# Side-chain swaps in an antibody Fv against RuvA

An arginine in a short loop between helices is the most distinctive residue of this site on RuvA, the Holliday junction branch migration subunit from Acidobacteriota. The flanking helices mix charged and polar side chains with small hydrophobic ones.

Target sequence: MSGYLRGRRLALEPERLVLDTNGVGYAVRIPLSTYFELDKLDPTAEIGLFIHTHVRADAIELFGFWTEAERTVFEHCLAVSGVGPRLAQVVLSGGSTTDLLNAIGGGNVAALTRIPGIGRKTAERMVLELREKAKTLLAEAGAEPPEAEPEAGREDEQEQAVSALVNLGYRASEAQRAVSRVLAEEPEMDFQELLRRSLRQLSRL

Starting Fv: VH: QVQLQQSGGGSVKPGGSLKLSCSASGFSIEDELMSWVRQTPEKRLEWVASMVNESMIYYPDTVKGRFTISRDTVKNIVYLQMSSLRSEDTAMYYCVRYDGYKAYWGQGTTVTVSS VL: DVLLTQTPLSLPVSLGEQASISCRSSQSLLAGNGDNQLEWYLQKPGQSPKLLIYKASNRASGVPDRFSGSGSGTDFTLKISRVEAEDLGIYYCFQETPYSMTFGGGTKLEIK

The two are predicted to dock like this:
């Protein structure tokens, strides 16, 4: 089921939002990409999210997305055998939907297996079942290869990642350490992956 | 066992310079947050420098431009180069490693700035 | 920059009495997840400071339950329910941001 919610945030965490819609607080699961967009906004701003309602015999879960395209990709991922809603959320958290759709549309199984929880069999099934849909979605978005990626200084990205982690409630010193360690392992990664890997390092319980 | 062994303190006149050293053992300083904190004669604690790598180095306005934190990851030593010293810089200087909600402090090095 | 103001600067108590120390921040220390990013440290004579409380109210490992922290936003309190001789020293509140670290001015806990 697909929907839309508009309201003000009551709570914001990396993968969880509580959204006040006319006095009703909805608990909404969000991918990290959506969290990042929300974190840029004034906390008092009104926001709107595209919603997928996932219904089970003993639970109703709301999954929220910054764009309709993200929700559409999420719903297509759910249709793939072996991909549940939590894994589909991880798929959307790891980078841009354009990169994901290019990997699927291009048959790049190796790129898909880099996604946590995605093995070779699942990646092959995603390509088999979603390749044509991915090409259609790329065409509808008017997608072009993003070559004008911001060459914003690496220091700016480090500072932004640290700030986001501190806003999540992590100690500033631990956020700085995590970001430094992730960049030492792989200096050439995009900002959302930097944030995701730093979050993973900090969230280990 | 984590240890921070400090050296390099002393007395200087205003406008002078000193370089403090902090030799770490039991861990690598690479990708660790290392800091310098000073305690004044009035027992106030003041942060004066932090670094985790060469791109993430921070100072308060009170020492910015006069103090430089640096490191040698091969020798596992953190340094604090202090210049243009003033009487208000007189303090016990501590090297500190922050590791989660644990802080490891060196033994302290006295710096006295007086005419 | 965040300023932390501690009161009192000196707190004489009798053993077994309750002690209460206040820390006021010039800016809210409430993080986006609802945690208050304030810590309390104790420096005993001749020792380096040691962590007592983190996130305003959580006791660090090995800290007795007679220590409790409370408060939110800009106003924070450390309480010692029954002061013991080993509790004597200087108490500091502490906060950090990505670009700065700030200690309160300190509160000396001493026997009357």
């Amino acid at each position: 089921m697909s929907g839309y919610l508009r309201g003000r945030r009551l709570a914001l965490e990396p993968e969880r939002l509580v959204l006040d819609t006319n006095g009703v607080g909805y608990a909404v699961r969000i991918p990290l990409s959506t969290y990042f967009e929300l974190d840029k906004l004034d906390p008092t701003a009104e926001i709107g999210l595209f919603i997928h309602t996932h219904v089970r015999a003993d639970a109703i879960e709301l999954f929220g997305f910054w764009t309709e395209a993200e929700r559409t990709v999420f719903e297509h991922c759910l249709a793939v055998s072996g991909v549940g809603p939590r894994l589909a959320q991880v798929v959307l958290s790891g980078g841009s939907t354009t990169d994901l759709l290019n990997a699927i549309g291009g048959g790049n199984v190796a790129a898909l297996t880099r996604i946590p929880g995605i093995g070779r069999k699942t990646a092959e099934r995603m390509v088999l079942e979603l390749r044509e849909k991915a090409k259609t979605l790329l065409a509808e978005a008017g997608a072009e290869p993003p070559e004008a990626e911001p060459e914003a200084g690496r220091e700016d990205e480090q500072e932004q990642a640290v700030s986001a982690l501190v806003n999540l409630g992590y100690r500033a010193s631990e956020a700085q350490r995590a970001v430094s360690r992730v960049l030492a392992e792989e200096p050439e990664m995009d900002f959302q992956e930097l944030l995701r890997r730093s979050l993973r390092q900090l969230s280990r319980l | 066992q984590v240890q921070l062994q400090q050296s390099g303190g002393g007395s200087v006149k205003p406008g002078g310079s000193l370089k403090l050293s902090c030799s770490a053992s039991g861990f690598s300083i690479e990708d660790e947050l290392m800091s310098w904190v000073r305690q004044t004669p009035e027992k106030r604690l003041e942060w004066v420098a932090s670094m985790v790598n060469e791109s993430m180095i921070y100072y308060p306005d009170t020492v910015k431009g006069r103090f430089t934190i640096s490191r040698d990851t091969v020798k596992n030593i953190v340094y604090l180069q202090m210049s243009s010293l003033r009487s208000e810089d007189t303090a016990m200087y501590y090297c500190v490693r922050y590791d989660g909600y644990k802080a490891y402090w060196g033994q302290g090095t006295t710096v006295t700035v007086s005419s | 920059d965040v300023l932390l103001t501690q009161t009192p600067l000196s707190l004489p108590v009798s053993l077994g009495e309750q002690a209460s120390i206040s820390c006021r921040s010039s800016q809210s220390l409430l993080a986006g997840n609802g945690d208050n990013q304030l810590e309390w440290y104790l420096q005993k004579p001749g020792q380096s400071p040691k962590l007592l409380i983190y996130k305003a109210s959580n006791r660090a490992s090995g800290v007795p339950d007679r220590f409790s922290g409370s408060g939110s936003g800009t106003d924070f309190t450390l309480k010692i329910s029954r002061v013991e001789a080993e509790d004597l020293g200087i108490y500091y509140c502490f906060q950090e941001t990505p670009y700065s670290m700030t200690f309160g001015g300190g509160t000396k806990l001493e026997i009357k």

All structures and binding outcomes here are computer predictions, not measurements. Each mutant is made from the current lead, initially the starting Fv, and compared with it. Binder residues carry the prefix VH or VL, and unprefixed residues are the target's. Numbering is sequential along each chain.

## VL T97P

VL T97 lies in CDR-L3. The starting Fv has no reliable placement on the target, so its contacts are unknown. With VL T97P, the binder ends up with weaker predicted binding, and the swap is dropped. The mutant is also unplaced, leaving the loss unexplained.

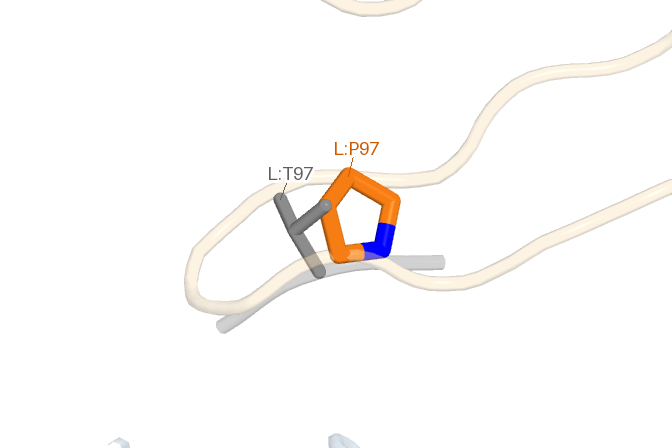
VL T97P, with no target residue close enough to draw; close-ups show old side chains in gray, new ones in orange and target residues in blue. Only one of the repeated predictions is pictured each time, with dashes for its possible hydrogen bonds; the text counts only contacts that most of the models share.

## VL E39A

This swap removes an acid from CDR-L1 whose partners, if any, are unknown. After VL E39A, predicted affinity is lower, and the glutamate stays. The charge may be useful, but no dependable pose shows how.

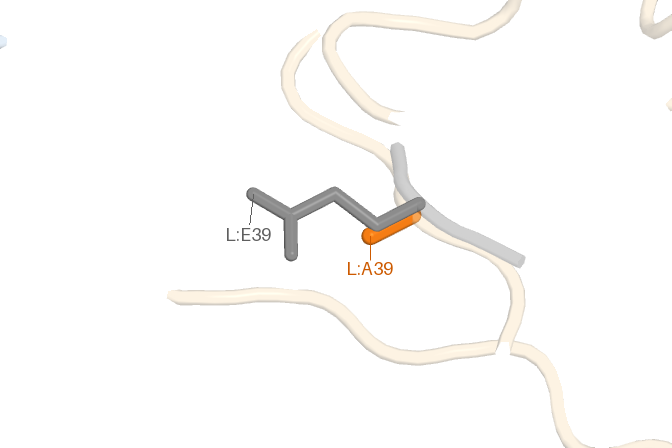
VL E39A, with no target residue in drawing range.

## VH Y58N and VL E96I

A CDR-H2 tyrosine becomes a small amide and a CDR-L3 acid becomes hydrophobic; neither has known contacts. The pair sends computed binding down against the current lead and is discarded. The complex remains undefined, and neither swap can be singled out.

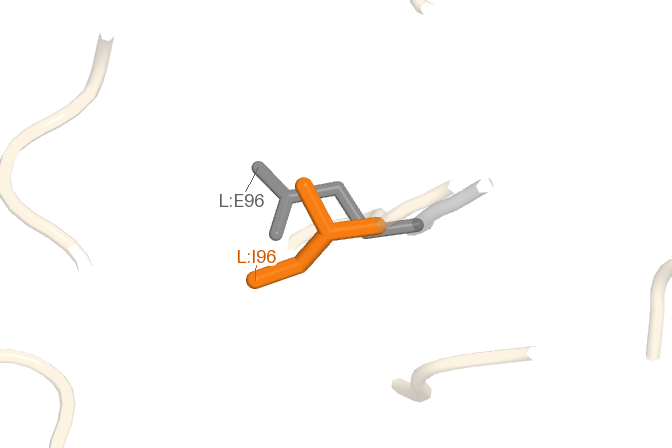
VL E96I, with no target residue near enough to show.

## VL E96T and VL P98F

Both swaps fall in CDR-L3, still without assigned contacts, replacing the acid with threonine and a proline with an aromatic ring. The mutant behaves in the model as a compromised binder and is set aside. No trustworthy pose emerges, and the two effects cannot be separated.

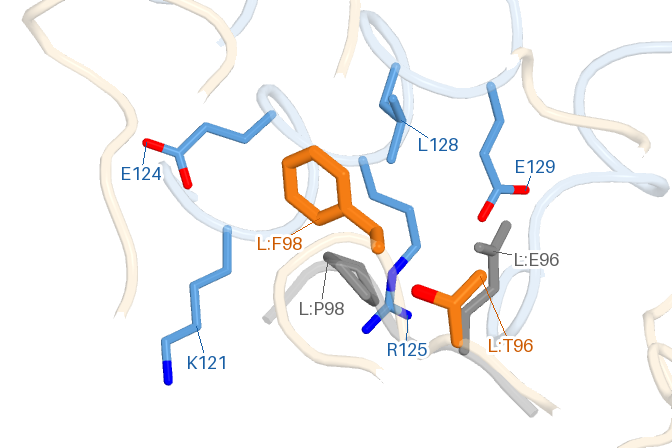
VL E96T and VL P98F with target K121, E124, R125, L128 and E129.

## VL E96Q

Glutamine keeps the shape of VL E96, whose contacts are still unknown, but removes its charge. The binder is predicted to bind about as well as before, and the current lead stands. The charge seems dispensable in this poorly placed Fv, which says little about a docked one.

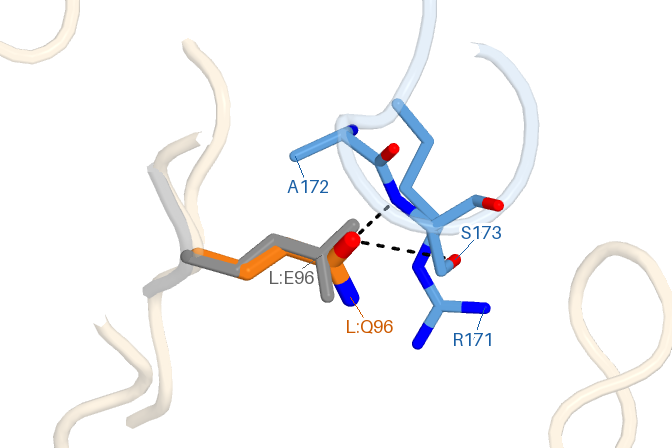
VL E96Q with target R171, A172 and S173.

## VL P98L

The CDR-L3 proline, with no established partner, is now swapped alone. After VL P98L, expected affinity is lower, so proline is retained. Leucine may loosen the loop, although the placement is too uncertain to tell.

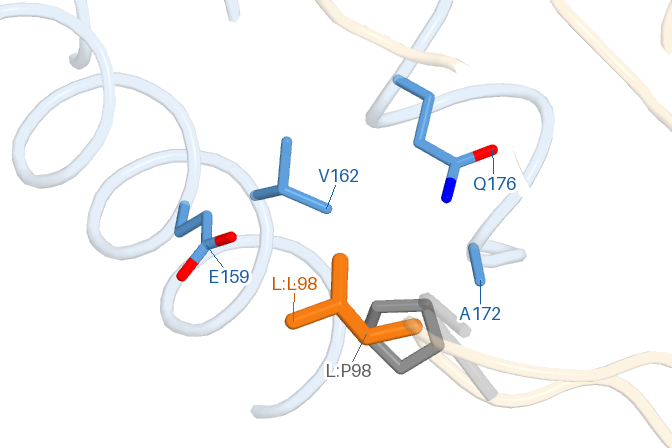
VL P98L with target E159, V162, A172 and Q176.

## VH L33R

A CDR-H1 leucine with no defined contacts becomes a long, charged arginine. Predicted binding goes up, and the mutant becomes the current lead. The Fv now takes a credible pose, with VH R33 resting against S173 and hydrogen bonding to Q176. Arginine probably helps fix the orientation by reaching a polar partner that leucine cannot bond with.

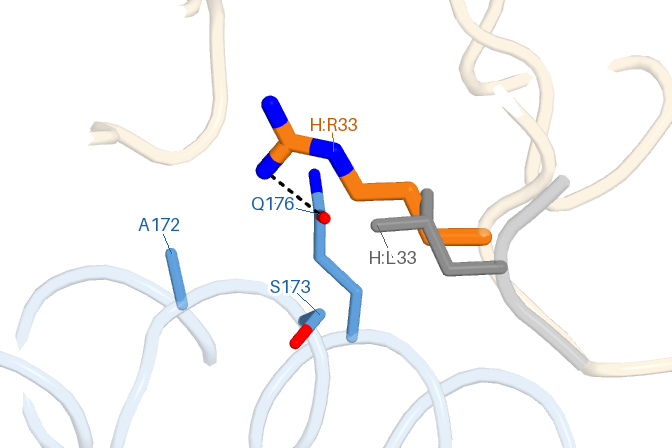
VH L33R with target A172, S173 and Q176.

## VH Y98F

VH Y98 in CDR-H3 lies against R171 and forms a backbone hydrogen bond with R177. The swap removes only its hydroxyl. The mutant behaves in the model as a severely compromised binder and is rejected. The defined pose disappears, a loss that the tyrosine's ring and backbone contacts do not readily explain.

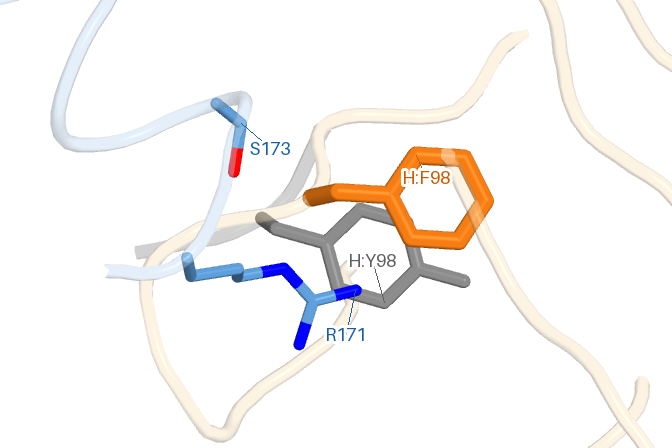
VH Y98F with target R171 and S173.

## VL N33R

VL N33 in CDR-L1 sits against L168. With arginine there, predicted binding ends up about the same, and the swap is not kept. VL R33 still touches L168 and adds a hydrogen bond to its backbone, while the pose shifts. The rearrangement may offset whatever that bond contributes.

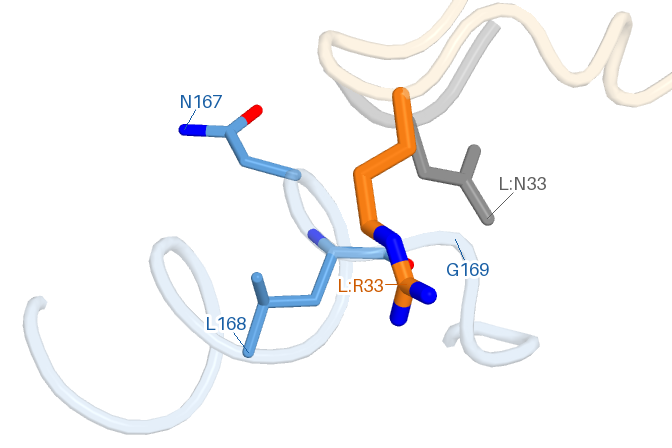
VL N33R with target N167, L168 and G169.

## VL P98L

This swap returns in the docked Fv, where VL P98 nestles against V162, V166 and A172 and makes a backbone hydrogen bond with Q176. Predicted affinity is far lower, and proline stays. The mutant no longer docks reliably. The compact ring probably both fits this hydrophobic patch and shapes CDR-L3 in a way leucine cannot.

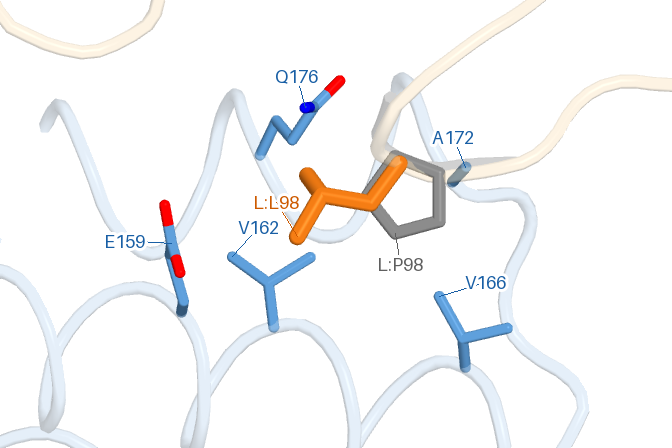
VL P98L with target E159, V162, V166, A172 and Q176.

## VL G32L

VL G32 in CDR-L1 meets N167 through a hydrogen bond between their backbones. Leucine here moves computed binding up and is carried forward. VL L32 preserves the bond and also leans on N167, so the gain likely comes from added contact surface.

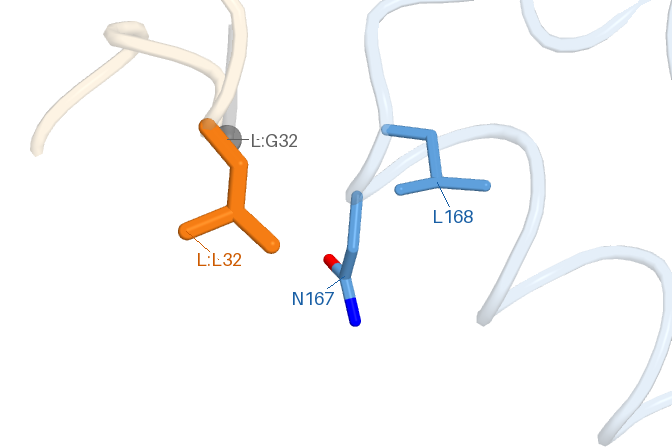
VL G32L with target N167 and L168.

## VH M56Q and VL Y99F

VH M56 in CDR-H2 rests on Q158, while VL Y99 in CDR-L3 only grazes E159. The double mutant is predicted to be a much poorer binder and is discarded. Its placement becomes uncertain. Lost methionine packing or the missing hydroxyl near E159 could be responsible, but neither is tested alone.

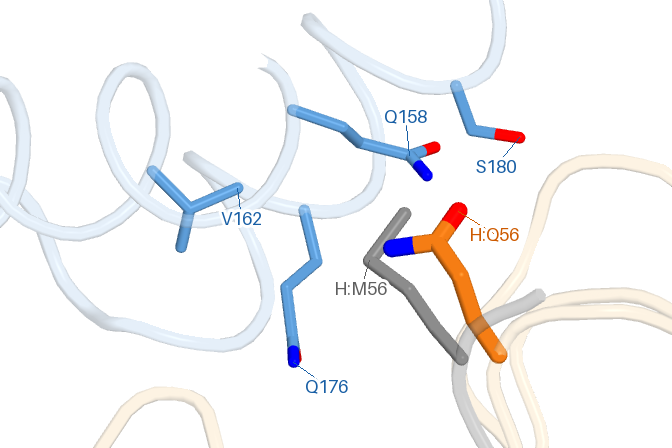
VH M56Q with target Q158, V162, Q176 and S180.

## VH A103S

VH A103 in CDR-H3 makes no persistent contact with the target. With serine, the binder ends up weaker in the prediction, and alanine is retained. The pose is no longer dependable. Contacts do not explain this; an indirect effect on the loop is possible.

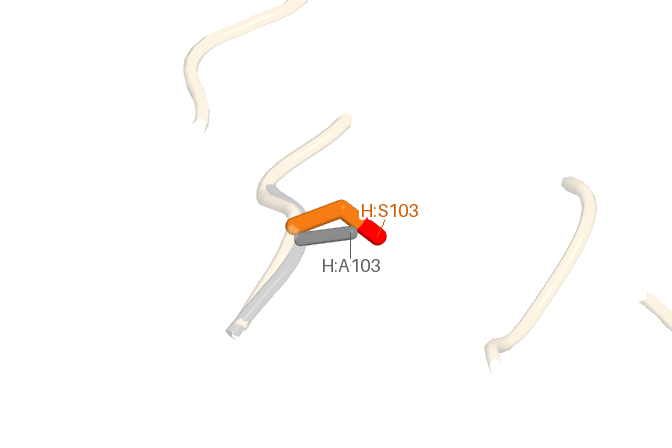
VH A103S, with no target residue close enough to draw.

## VH D31H

VH D31 in CDR-H1 hydrogen bonds to S180 and lies against S180 and R181. After VH D31H, predicted affinity is higher, and this mutant takes over as the current lead. Histidine makes the same contacts, so they do not account for the gain. Its ring may cover this part of the helix more fully.

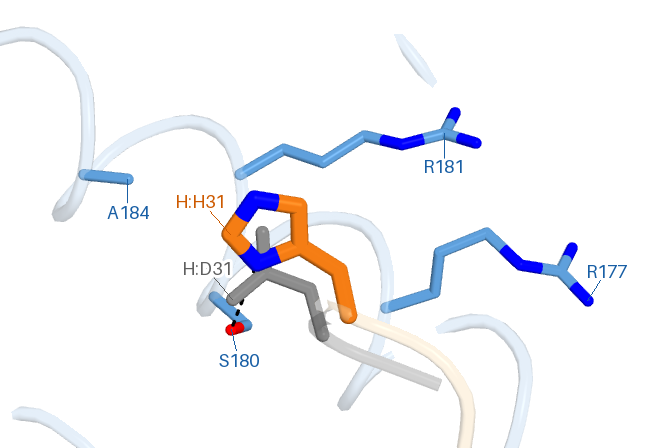
VH D31H with target R177, S180, R181 and A184.

## VH K102G

VH K102 in CDR-H3 has no lasting hold on the target. Glycine brings modelled binding down and is not adopted. VH G102 just brushes R171, and the pose shifts. VH G100 loses its backbone hydrogen bond with E174, VH Y101 leaves R171, and VH D99 moves away from the like-charged E174. A more flexible loop may hold these neighbors less well.

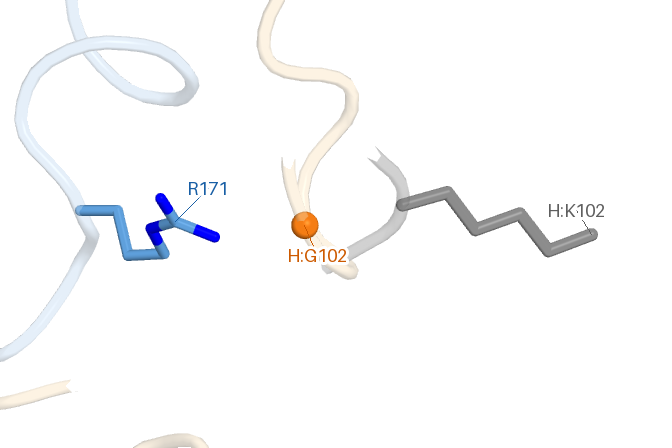
VH K102G with target R171.

## VH D99Y and VL Y99R

VH D99 in CDR-H3 forms a salt bridge with R177 but sits near the negative E174. VL Y99 makes only glancing contact with E159. The mutant behaves as an improved binder in the model, and both swaps are kept. VH Y99 lies against R177 and VL R99 forms a salt bridge with E159, while VH Y101 loses contact with R171. Relieved repulsion, ring packing on arginine and the new charge pair could each help, but their shares are unknown.

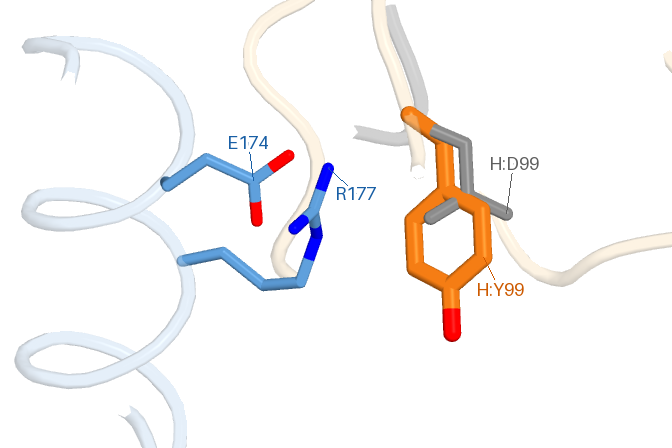
VH D99Y with target E174 and R177.

## VH Y98F and VL P98V

VH Y98 contacts R171 and R177 as before, and VL P98 covers V162, V166 and A172 while bonding to Q176 through the backbone. With both swapped, the binder ends up with weaker predicted binding, and the current lead is unchanged.

VH F98 keeps the tyrosine's contacts, so the hydroxyl is not essential for docking in this background. VL V98 keeps V162 and the Q176 bond but trades V166 and A172 for S163. Elsewhere, VH R33 gains packing on Q176, VH G100 gains a backbone hydrogen bond with R171, and VL L32 stops packing on N167. Poorer coverage of the hydrophobic patch is a plausible cause, though VH Y98F may contribute.

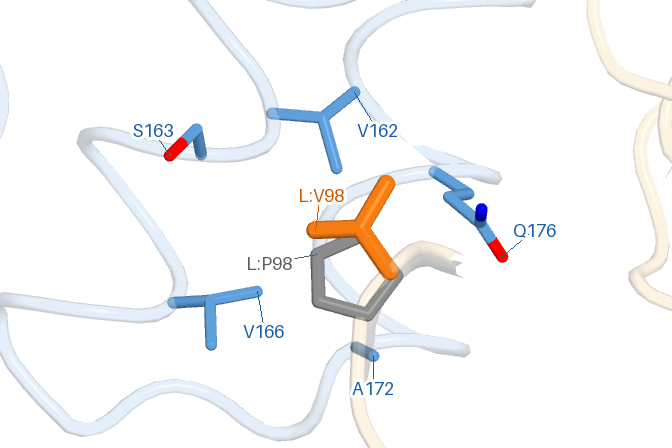
VL P98V with target V162, S163, V166, A172 and Q176.

## The resulting Fv

The best design carries VH D31H, VH L33R, VH D99Y, VL G32L and VL Y99R. It is predicted to bind far better than the starting Fv, with moderate confidence in the interface.

Final Fv: VH: QVQLQQSGGGSVKPGGSLKLSCSASGFSIEHERMSWVRQTPEKRLEWVASMVNESMIYYPDTVKGRFTISRDTVKNIVYLQMSSLRSEDTAMYYCVRYYGYKAYWGQGTTVTVSS VL: DVLLTQTPLSLPVSLGEQASISCRSSQSLLALNGDNQLEWYLQKPGQSPKLLIYKASNRASGVPDRFSGSGSGTDFTLKISRVEAEDLGIYYCFQETPRSMTFGGGTKLEIK

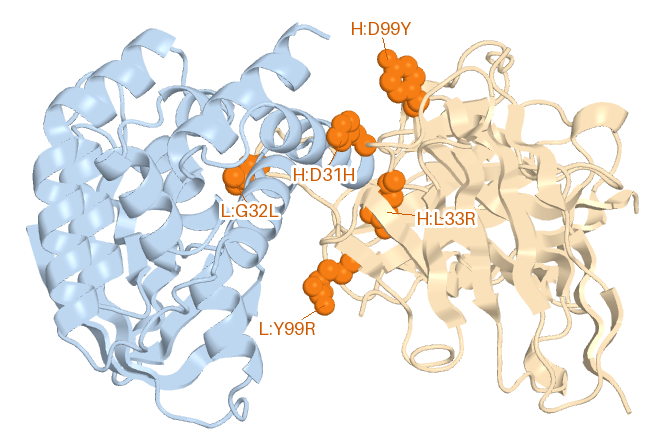
The final complex, with the target in pale blue, the binder in pale orange and side chains that differ from the start as orange spheres.

## What the target wants

The predictions favor surrounding R171 with acids and an aromatic ring: VL E39 and VL E96 form salt bridges with it, and VH Y98 lies against it. VL E96 also hydrogen bonds to S173. Nearby, Q176 suits a long hydrogen-bond donor at VH R33, while V162, V166 and A172 suit the compact ring of VL P98.

Around this core, the modelled interface pairs R177 with the acid VH E32 and the ring of VH Y99, although the like-charged VH R97 remains close. E159 takes a positive partner in VL R99 and a hydrogen bond from VH Y58. At the edges, the predictions favor histidine at VH 31 against S180 and R181, and leucine at VL 32 against N167.

They argue against replacing VL P98, removing the hydroxyl of VH Y98, or combining VH M56Q with VL Y99F, and less firmly against an acid near E174. They also favor leaving VH K102 and VH A103 alone, since swaps there weaken predicted binding even though neither residue steadily touches the target.